# Nanobody design against a Weissella cibaria sensor histidine kinase

The target was a sensor histidine kinase from Weissella cibaria, possibly a single domain of the full protein. Its binding site comprised a helical face, a neighbouring strand and nearby loops. The binder was a 126-residue nanobody.

Target sequence: MQNLHDSVTQDLIAIKLKLELLDRQFNVPPATQQSIAALLDFTQHSVDKARQQISDMKTDVAKTSYHSVDIISDIVERFVLEYQISINTAIDDVSLSHHLGVNLSSILNELLTNVVRHANSPSAVVLFKRSAYGYDLSVIDFGVGMTVTSPKDGHYGMQGVLDRVKGLNGRITINTDANEGTTVSISLPKGVFE

Starting nanobody: QVQLVESGGGLVQAGGSLRLSCAASGRTSSIKSMGWFRQAQGKEREFVATILLSIDLKYYTNSVKGRFTISRDDATNTVYLQMNSLKPEDTAIYYCAALVGETEMISTPREDYNYWGQGTQVTVSS

Backbone model:
Amino acid sequence: MQNLHDSVTQDLIAIKLKLELLDRQFNVPPATQQSIAALLDFTQHSVDKARQQISDMKTDVAKTSYHSVDIISDIVERFVLEYQISINTAIDDVSLSHHLGVNLSSILNELLTNVVRHANSPSAVVLFKRSAYGYDLSVIDFGVGMTVTSPKDGHYGMQGVLDRVKGLNGRITINTDANEGTTVSISLPKGVFE
Amino acid sequence: QVQLVESGGGLVQAGGSLRLSCAASGRTSSIKSMGWFRQAQGKEREFVATILLSIDLKYYTNSVKGRFTISRDDATNTVYLQMNSLKPEDTAIYYCAALVGETEMISTPREDYNYWGQGTQVTVSS
């Protein structure tokens, strides 16, 4: 059953990528470009629906361990395909509890959502590296940076990230300059990995 | 090398408001975050609110969200805690704290804060 769902999802992703290649051809007439955009939107909806169904199935299956490489790579791949952003990664592998895997996934999703929706950056870097303190997750973009005059609904959705980091006894470092990008680093202590 | 002085505490009835001030002096350019902690009688010092000064990123403990507002005055190196809709459970000694370092860090564990004020008593009567 899972292989059939993976095959269907892979086929939908392949169709999306082929449509994106057609859209990048410069000789395509404008009316044809609009048709390709509509097909990309429809295919994206189909991918989202398939992923939700797979996520519902994975939620029903009890898992005793997760690996950081798998969790982070899956999230990064989704963002690359959905938002056509270039993401370079360097990921140290470590076994994660279910609780830590959920929190790490939520943190990374929120940080990458900030990049694609707020940073105006064509690329990003995701690092997950062992340190003396524990492990550090870093998301680096090359966009417009965070400012003190941010919109009323906050600083790139950071409240949810801060809530989760507090719950994990972690630390947040933020380095940002206008038009030079932003680096958000989450340091998680060894104790949450044992 | 950093000195913090709190003021503005006192006695107030439930539902009332107070504004705490924390004036920083000394090597204030090295301060990256400032926060407020509180200690009720018989309890450990707990996090209330913090602000990352470089980008004005604010974070609050859940029990004070929507009632307390942290803010700053760059000209006077002063951070404020506006406390509205006060409850008897807000009764505590309130401490100002500064996080000094080389990087722009925001944090809630009290162990990450390098400098502390002497505290100001806030008492909320029912």

Numbering is sequential along each chain and follows no antibody scheme. All structures and binding effects here were computed, and only experiments could confirm them.

At the start, the nanobody's CDR2 lay against the target's helical face (His155 to Lys166), while CDR3 paired with the target strand (Arg171 to Thr176). Each candidate was built on the best design so far, called the baseline, and compared with it. Mutations always refer to the binder.

## CDR3 along the strand

Checked in silico, E104N looked like a large downgrade. The binder's Glu104 had packed against target Ile174 and shared a backbone hydrogen bond with it. The shorter, neutral asparagine gave no reliable pose, leaving no contacts to explain the drop.

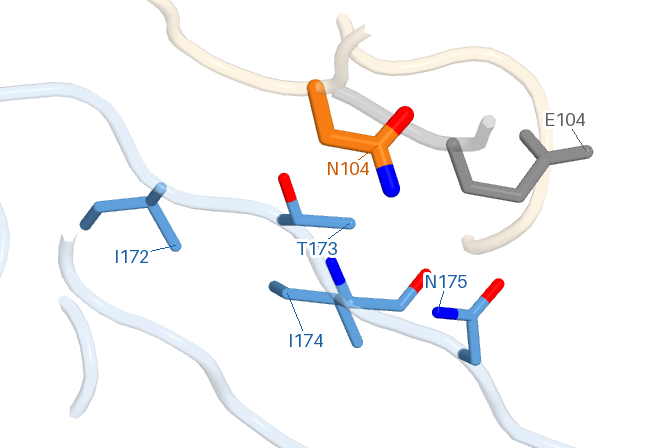
E104N overlaid on the earlier pose near target Ile172 to Asn175, with the old side chain gray, the new one orange and the target blue. Here and below, any dashes link polar atoms that lie close in one sampled model; only those that persist from model to model count as bonds in the text.

Predicted affinity for E104N+M105T+P109Y went up. Asn104 kept the backbone bond to target Ile174 and hydrogen-bonded to Asn175. Thr105 traded methionine's packing on target Arg171 for a hydrogen bond to Thr173. Tyr109 lay against target Asn169 and Arg171, where proline had made no lasting contact. Since E104N alone had fared badly, one or both of its partners presumably made the difference. This candidate became the baseline.

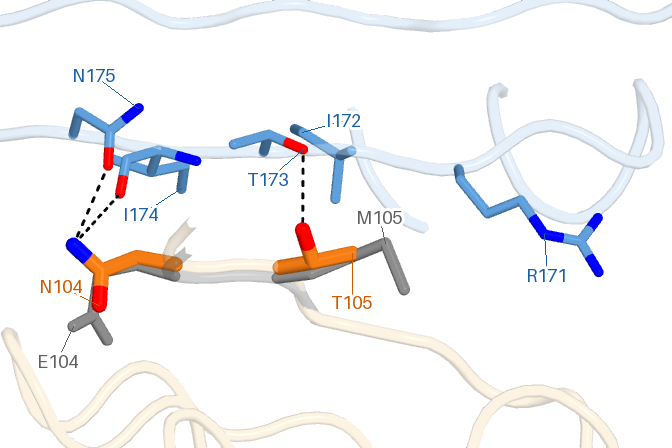
E104N and M105T beside target Arg171 to Asn175.

## CDR2 on the helical face

Once D56I+L57H was introduced, the nanobody became a much weaker binder in the model. Its Asp56 had rested on target Val148, and Leu57 on His155, Met158 and Leu162. No dependable pose emerged. A polar ring may suit that largely greasy patch poorly, though either mutation could have been responsible.

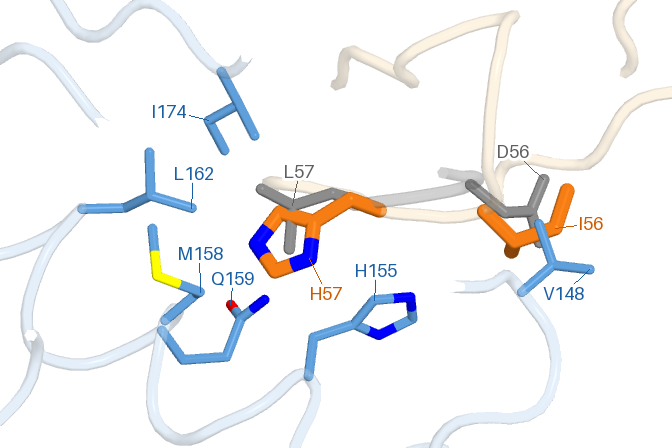
D56I+L57H overlaid on the earlier pose near target Val148, His155, Met158 and Leu162.

The candidate carrying L57N+T103S was predicted to underperform the baseline by a wide margin, and could not be placed with confidence. Serine lacked the methyl group of Thr103, which had packed against target Thr173. Asparagine put another polar group at position 57, again suggesting a need for a hydrophobic side chain there.

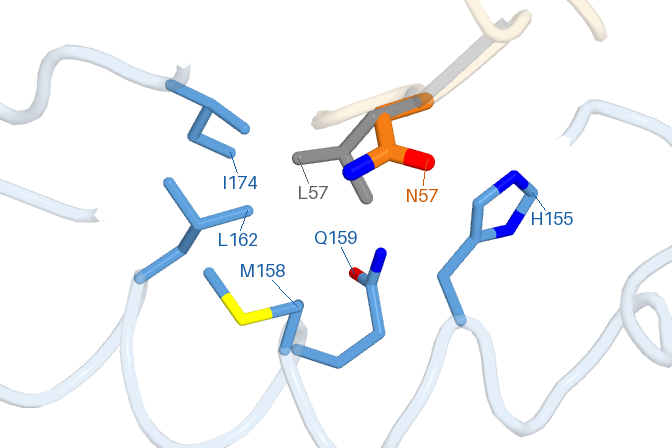
L57N overlaid on the earlier pose near target His155, Met158 and Leu162.

In silico, Y59F+T108P+E111D looked like a major step down. The binder's Tyr59 had packed against target Leu162, Asp163 and Lys166 and hydrogen-bonded to Asp163, whereas Thr108 and Glu111 had only grazed Lys166 and Arg171. Losing the tyrosine hydroxyl was a plausible cause, but three mutations and an uncertain pose left that open.

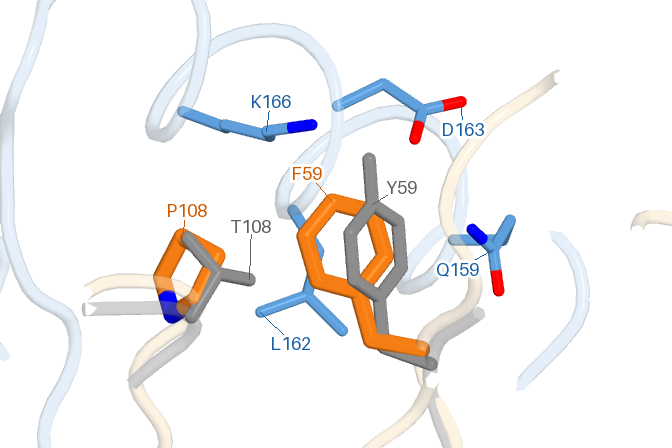
Y59F and T108P with target Leu162, Asp163 and Lys166.

Predicted affinity for Y59G fell sharply, and no convincing pose was found. This mutation alone removed both ring and hydroxyl, supporting Tyr59 as an anchor on the target helix, although glycine may also have loosened the binder's backbone.

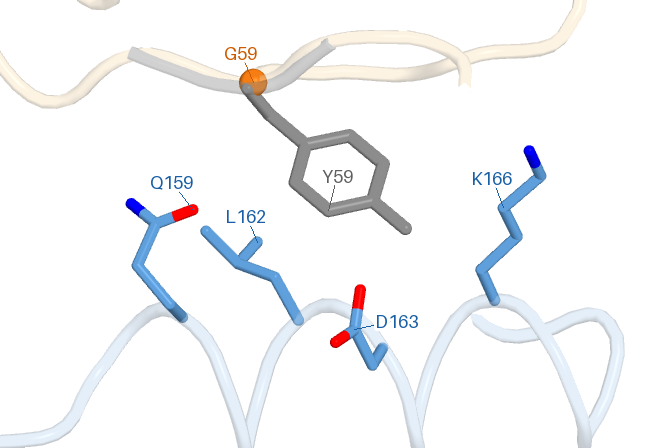
Y59G overlaid on the earlier pose near target Leu162, Asp163 and Lys166.

With Y59H+T105P, modelled binding became far weaker and the pose was again unresolved. Histidine can form hydrogen bonds but lacks tyrosine's reach. Proline removed the hydroxyl available to bond with target Thr173 and constrained the CDR3 backbone. Either could have hurt.

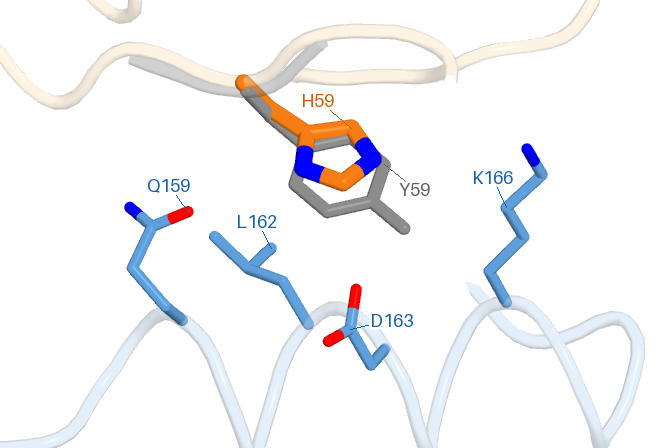
Y59H overlaid on the earlier pose near target Leu162, Asp163 and Lys166.

The L52I+Y59F candidate fell short of the baseline in predicted binding, and its pose shifted. Leu52 had packed on target Ile174, while Ile52 only brushed Thr176. Phe59 lost the bond to target Asp163 and settled against Met158, Leu162 and Ile174, as the binder's Leu57 left Met158 and Leu162. New hydrogen bonds to target Gln159 and Asn175 did not compensate. The hydroxyl may have helped hold CDR2 in register. None of these candidates was carried forward.

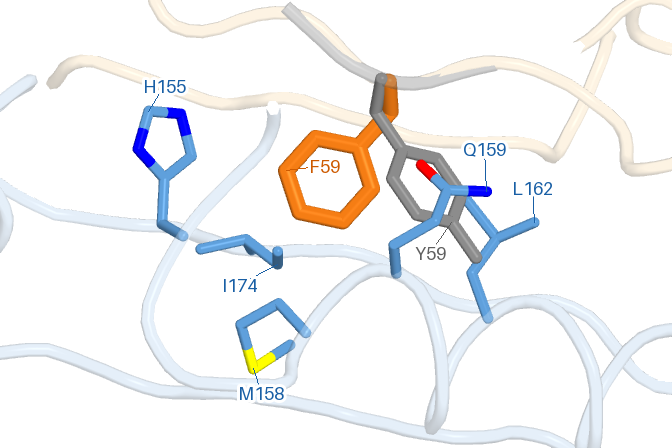
Y59F near target Met158, Leu162 and Ile174, with the old binder overlaid on the new pose.

## Between helix and strand

Computationally, S54V+I106L looked like an upgrade. Val54, like the serine before it, only skimmed the target. Leu106 kept isoleucine's packing and backbone hydrogen bond with target Ile172. The contacts offered no clear explanation for the gain, and both mutations entered the baseline.

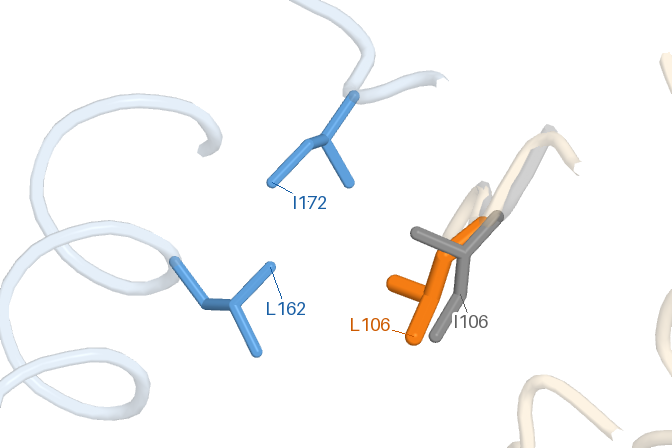
I106L beside target Leu162 and Ile172.

Predicted affinity for D56L+D112A dropped steeply. Leu56 did not maintain aspartate's contact with target Val148, Ala112 gave up the salt bridge to Arg171, and the binder's Ile55 lost its packing on Ile174. The missing charge pair was a likely contributor, though it was not tested alone.

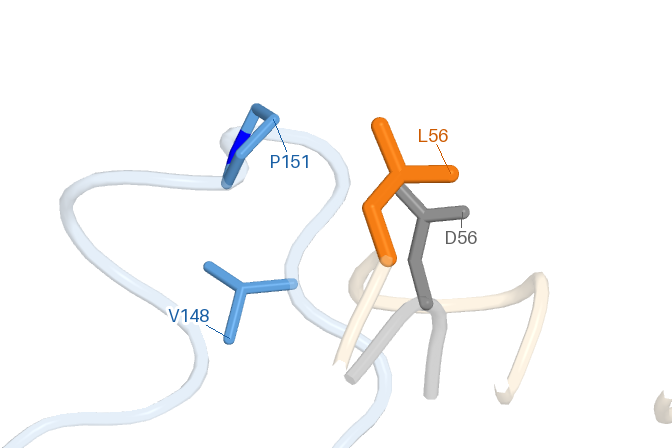
D56L near target Val148 and Pro151.

Once K58P was introduced, the nanobody became a tighter binder in the model. Lys58 had bonded to target Gln159 through its backbone, and proline kept that bond, perhaps while stiffening CDR2 in a useful shape. Elsewhere, the binder's Leu106 gained packing on target Leu162 and Tyr109 bonded to the Asn169 backbone, although Ile55 came away from Ile174. Pro58 was carried forward.

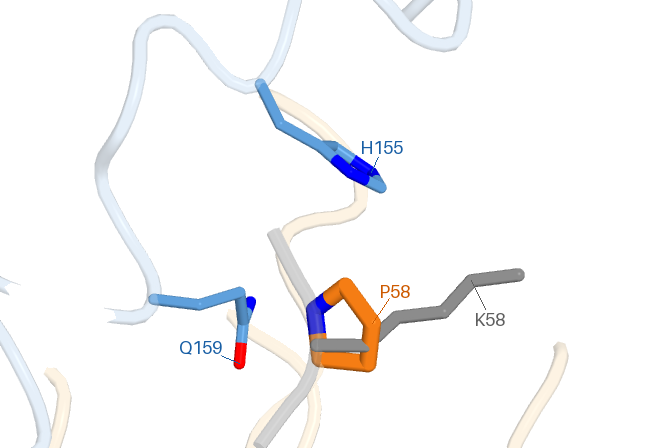
K58P beside target His155 and Gln159.

The candidate with L52F+D56N+D112E was predicted to trail the baseline badly, and it bound in a shifted pose. The larger Phe52 reached target Thr176 as well as Ile174, and Asn56 made a backbone bond to His155. However, Pro58 lost its bond to target Gln159, and Tyr59 lost Asp163. Glu112 did not keep the salt bridge to target Arg171, so retaining the charge was not enough in this combination.

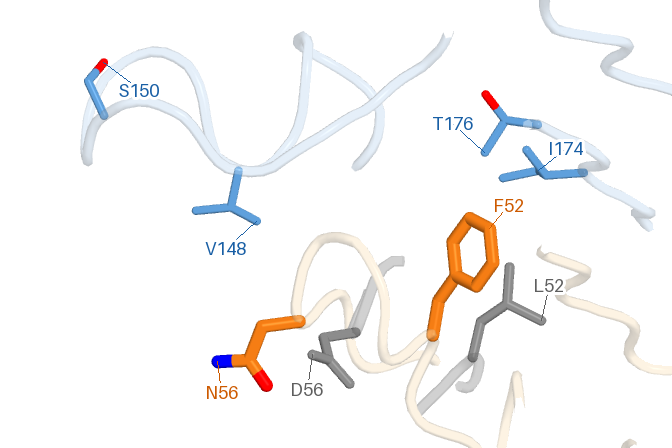
L52F and D56N near target Val148, Ile174 and Thr176.

The in silico check of V54S+N104S+L106I pointed to a downgrade. Ser54 remained peripheral. Ser104 kept the main-chain pairing with target Ile174 but lost asparagine's additional bond to that backbone. Ile106 held on to target Ile172 but no longer packed on Leu162. The binder's Ile55 regained Ile174 without offsetting these changes.

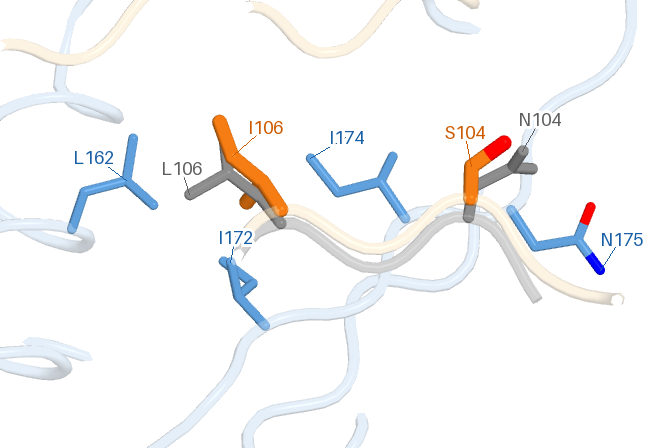
N104S and L106I with target Leu162, Ile172, Ile174 and Asn175.

Predicted affinity for V54Y went far down. Where valine had made only glancing contact, tyrosine packed on target Thr176 and hydrogen-bonded to its backbone and to Asp177. Pro58 gained contact with target His155, but Leu106 lost Leu162. The bulky ring may have bought its new contacts at the expense of the central fit.

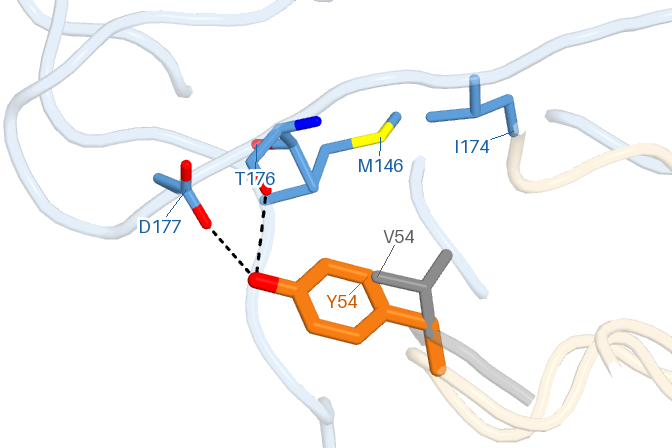
V54Y near target Ile174, Thr176 and Asp177.

With L106I alone, the nanobody became a weaker binder in the model. Isoleucine still packed on target Leu162 and Ile172 and kept the backbone bond, so the contacts did not explain the loss. Leucine's branching, farther from the backbone, may fit this hydrophobic space better, which suggested that I106L had contributed to the earlier gain.

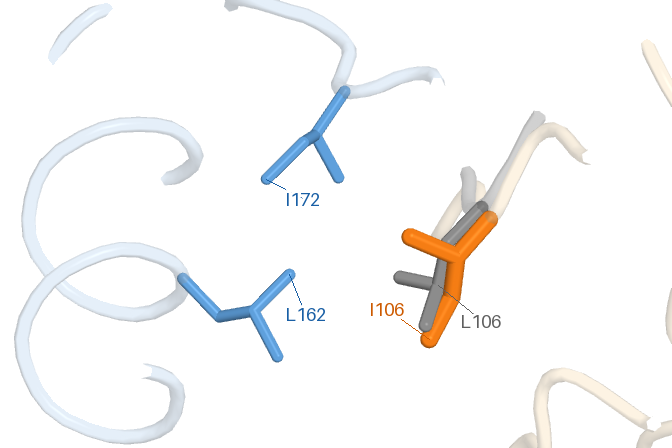
L106I beside target Leu162 and Ile172.

## Loop contacts on helix and strand

The L57H+P58Y candidate was computed to perform far below the baseline and had no trustworthy pose. It replaced both the leucine lying on target Met158 and Leu162 and the proline bonded to Gln159. The result matched the other polar substitutions at position 57, although none had been made alone.

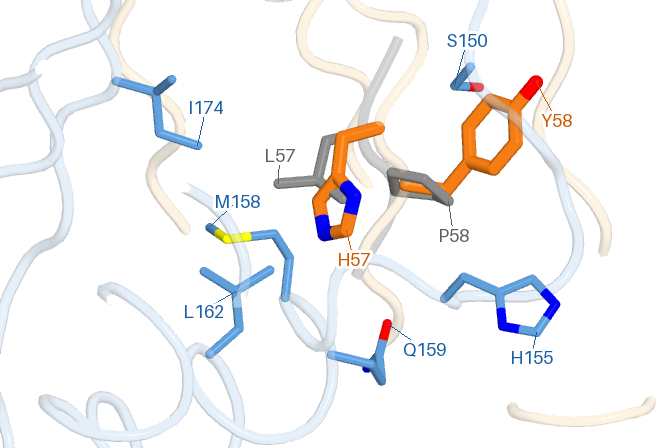
L57H+P58Y overlaid on the earlier pose near target His155, Met158, Gln159 and Leu162.

Checked in silico, I55M+T108D looked like a severe downgrade. Met55 kept isoleucine's packing on target Met146, added Tyr156 and made a backbone bond to His155. Asp108 formed a salt bridge with target Arg171, whereas threonine had packed on Lys166. The pose shifted, separating Leu52 from target Ile174 and Tyr59 from Asp163. The new contacts apparently could not replace those anchors.

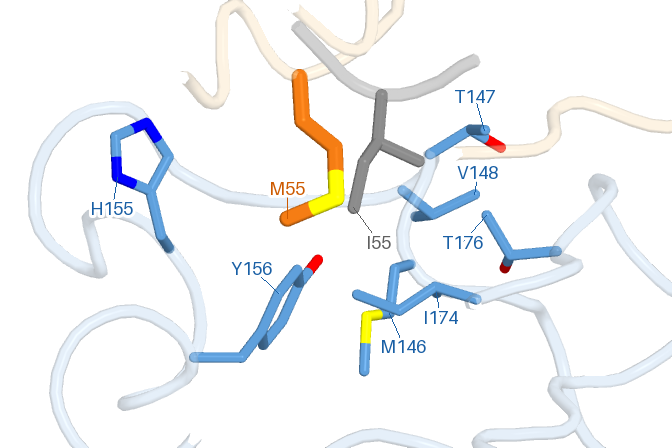
I55M near target Met146, His155 and Tyr156.

Predicted affinity for L106P went down. Pro106 still touched target Ile172, but lost the backbone bond to it and the packing on Leu162. The binder's Asp112 also stopped packing on Arg171. Proline has no backbone NH and a shorter reach than leucine, which probably accounted for the local losses.

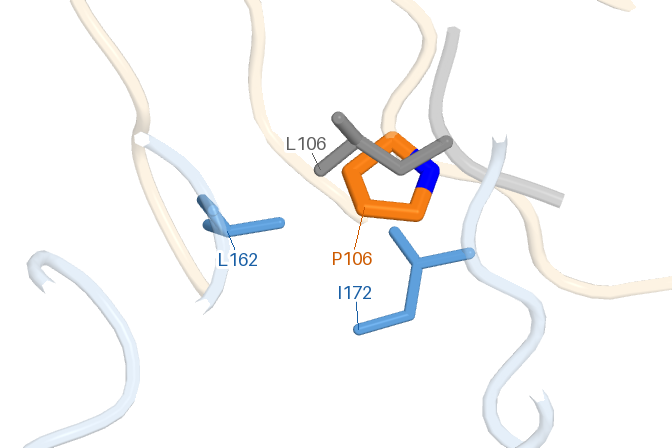
L106P beside target Leu162 and Ile172.

## What the target favors

The best design combined S54V+K58P+E104N+M105T+I106L+P109Y. Its predicted binding was far better than that of the starting nanobody, with a confidently modelled interface.

Final sequence: QVQLVESGGGLVQAGGSLRLSCAASGRTSSIKSMGWFRQAQGKEREFVATILLVIDLPYYTNSVKGRFTISRDDATNTVYLQMNSLKPEDTAIYYCAALVGETNTLSTYREDYNYWGQGTQVTVSS

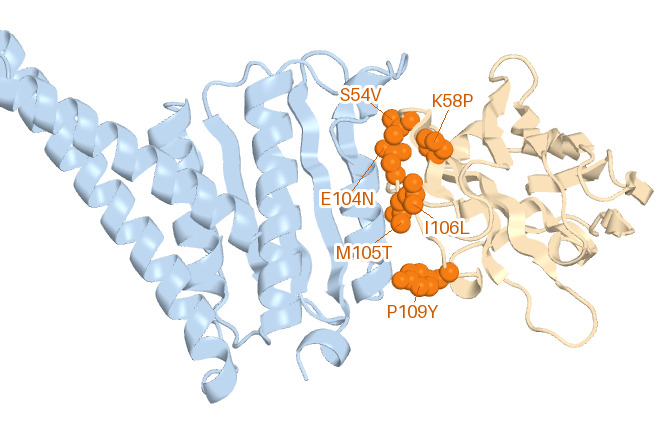
The final complex, with the target pale blue, the binder pale orange and side chains that differ from the start as orange spheres.

On the helical face, the predictions favored a hydrophobic Leu57 against target His155, Met158 and Leu162, a rigid Pro58 bonded to Gln159, and Tyr59 with both its ring and its hydroxyl. Target Asp163 accepted the tyrosine's hydrogen bond and formed a salt bridge with framework Lys65. Nearby, the binder's Leu52 and Ile55 covered target Ile174 and Met146.

Along the strand, the favored design paired the backbones of Asn104 and Leu106 with target Ile174 and Ile172, with the leucine also reaching Leu162. Small, polar Thr105 bonded to target Thr173, aromatic Tyr109 lay on Asn169 and Arg171, and acidic Glu111 and Asp112 paired with Arg171. Asn104 was favorable only in the company of Thr105 and Tyr109.

The predictions argued against replacing Tyr59, placing a bulky ring at position 54, or using isoleucine or proline at 106. Less directly, they disfavored polar residues at 57 and changes to Asp112. Extra contacts at the rim did not pay off in the models when the central helix and strand contacts were disturbed.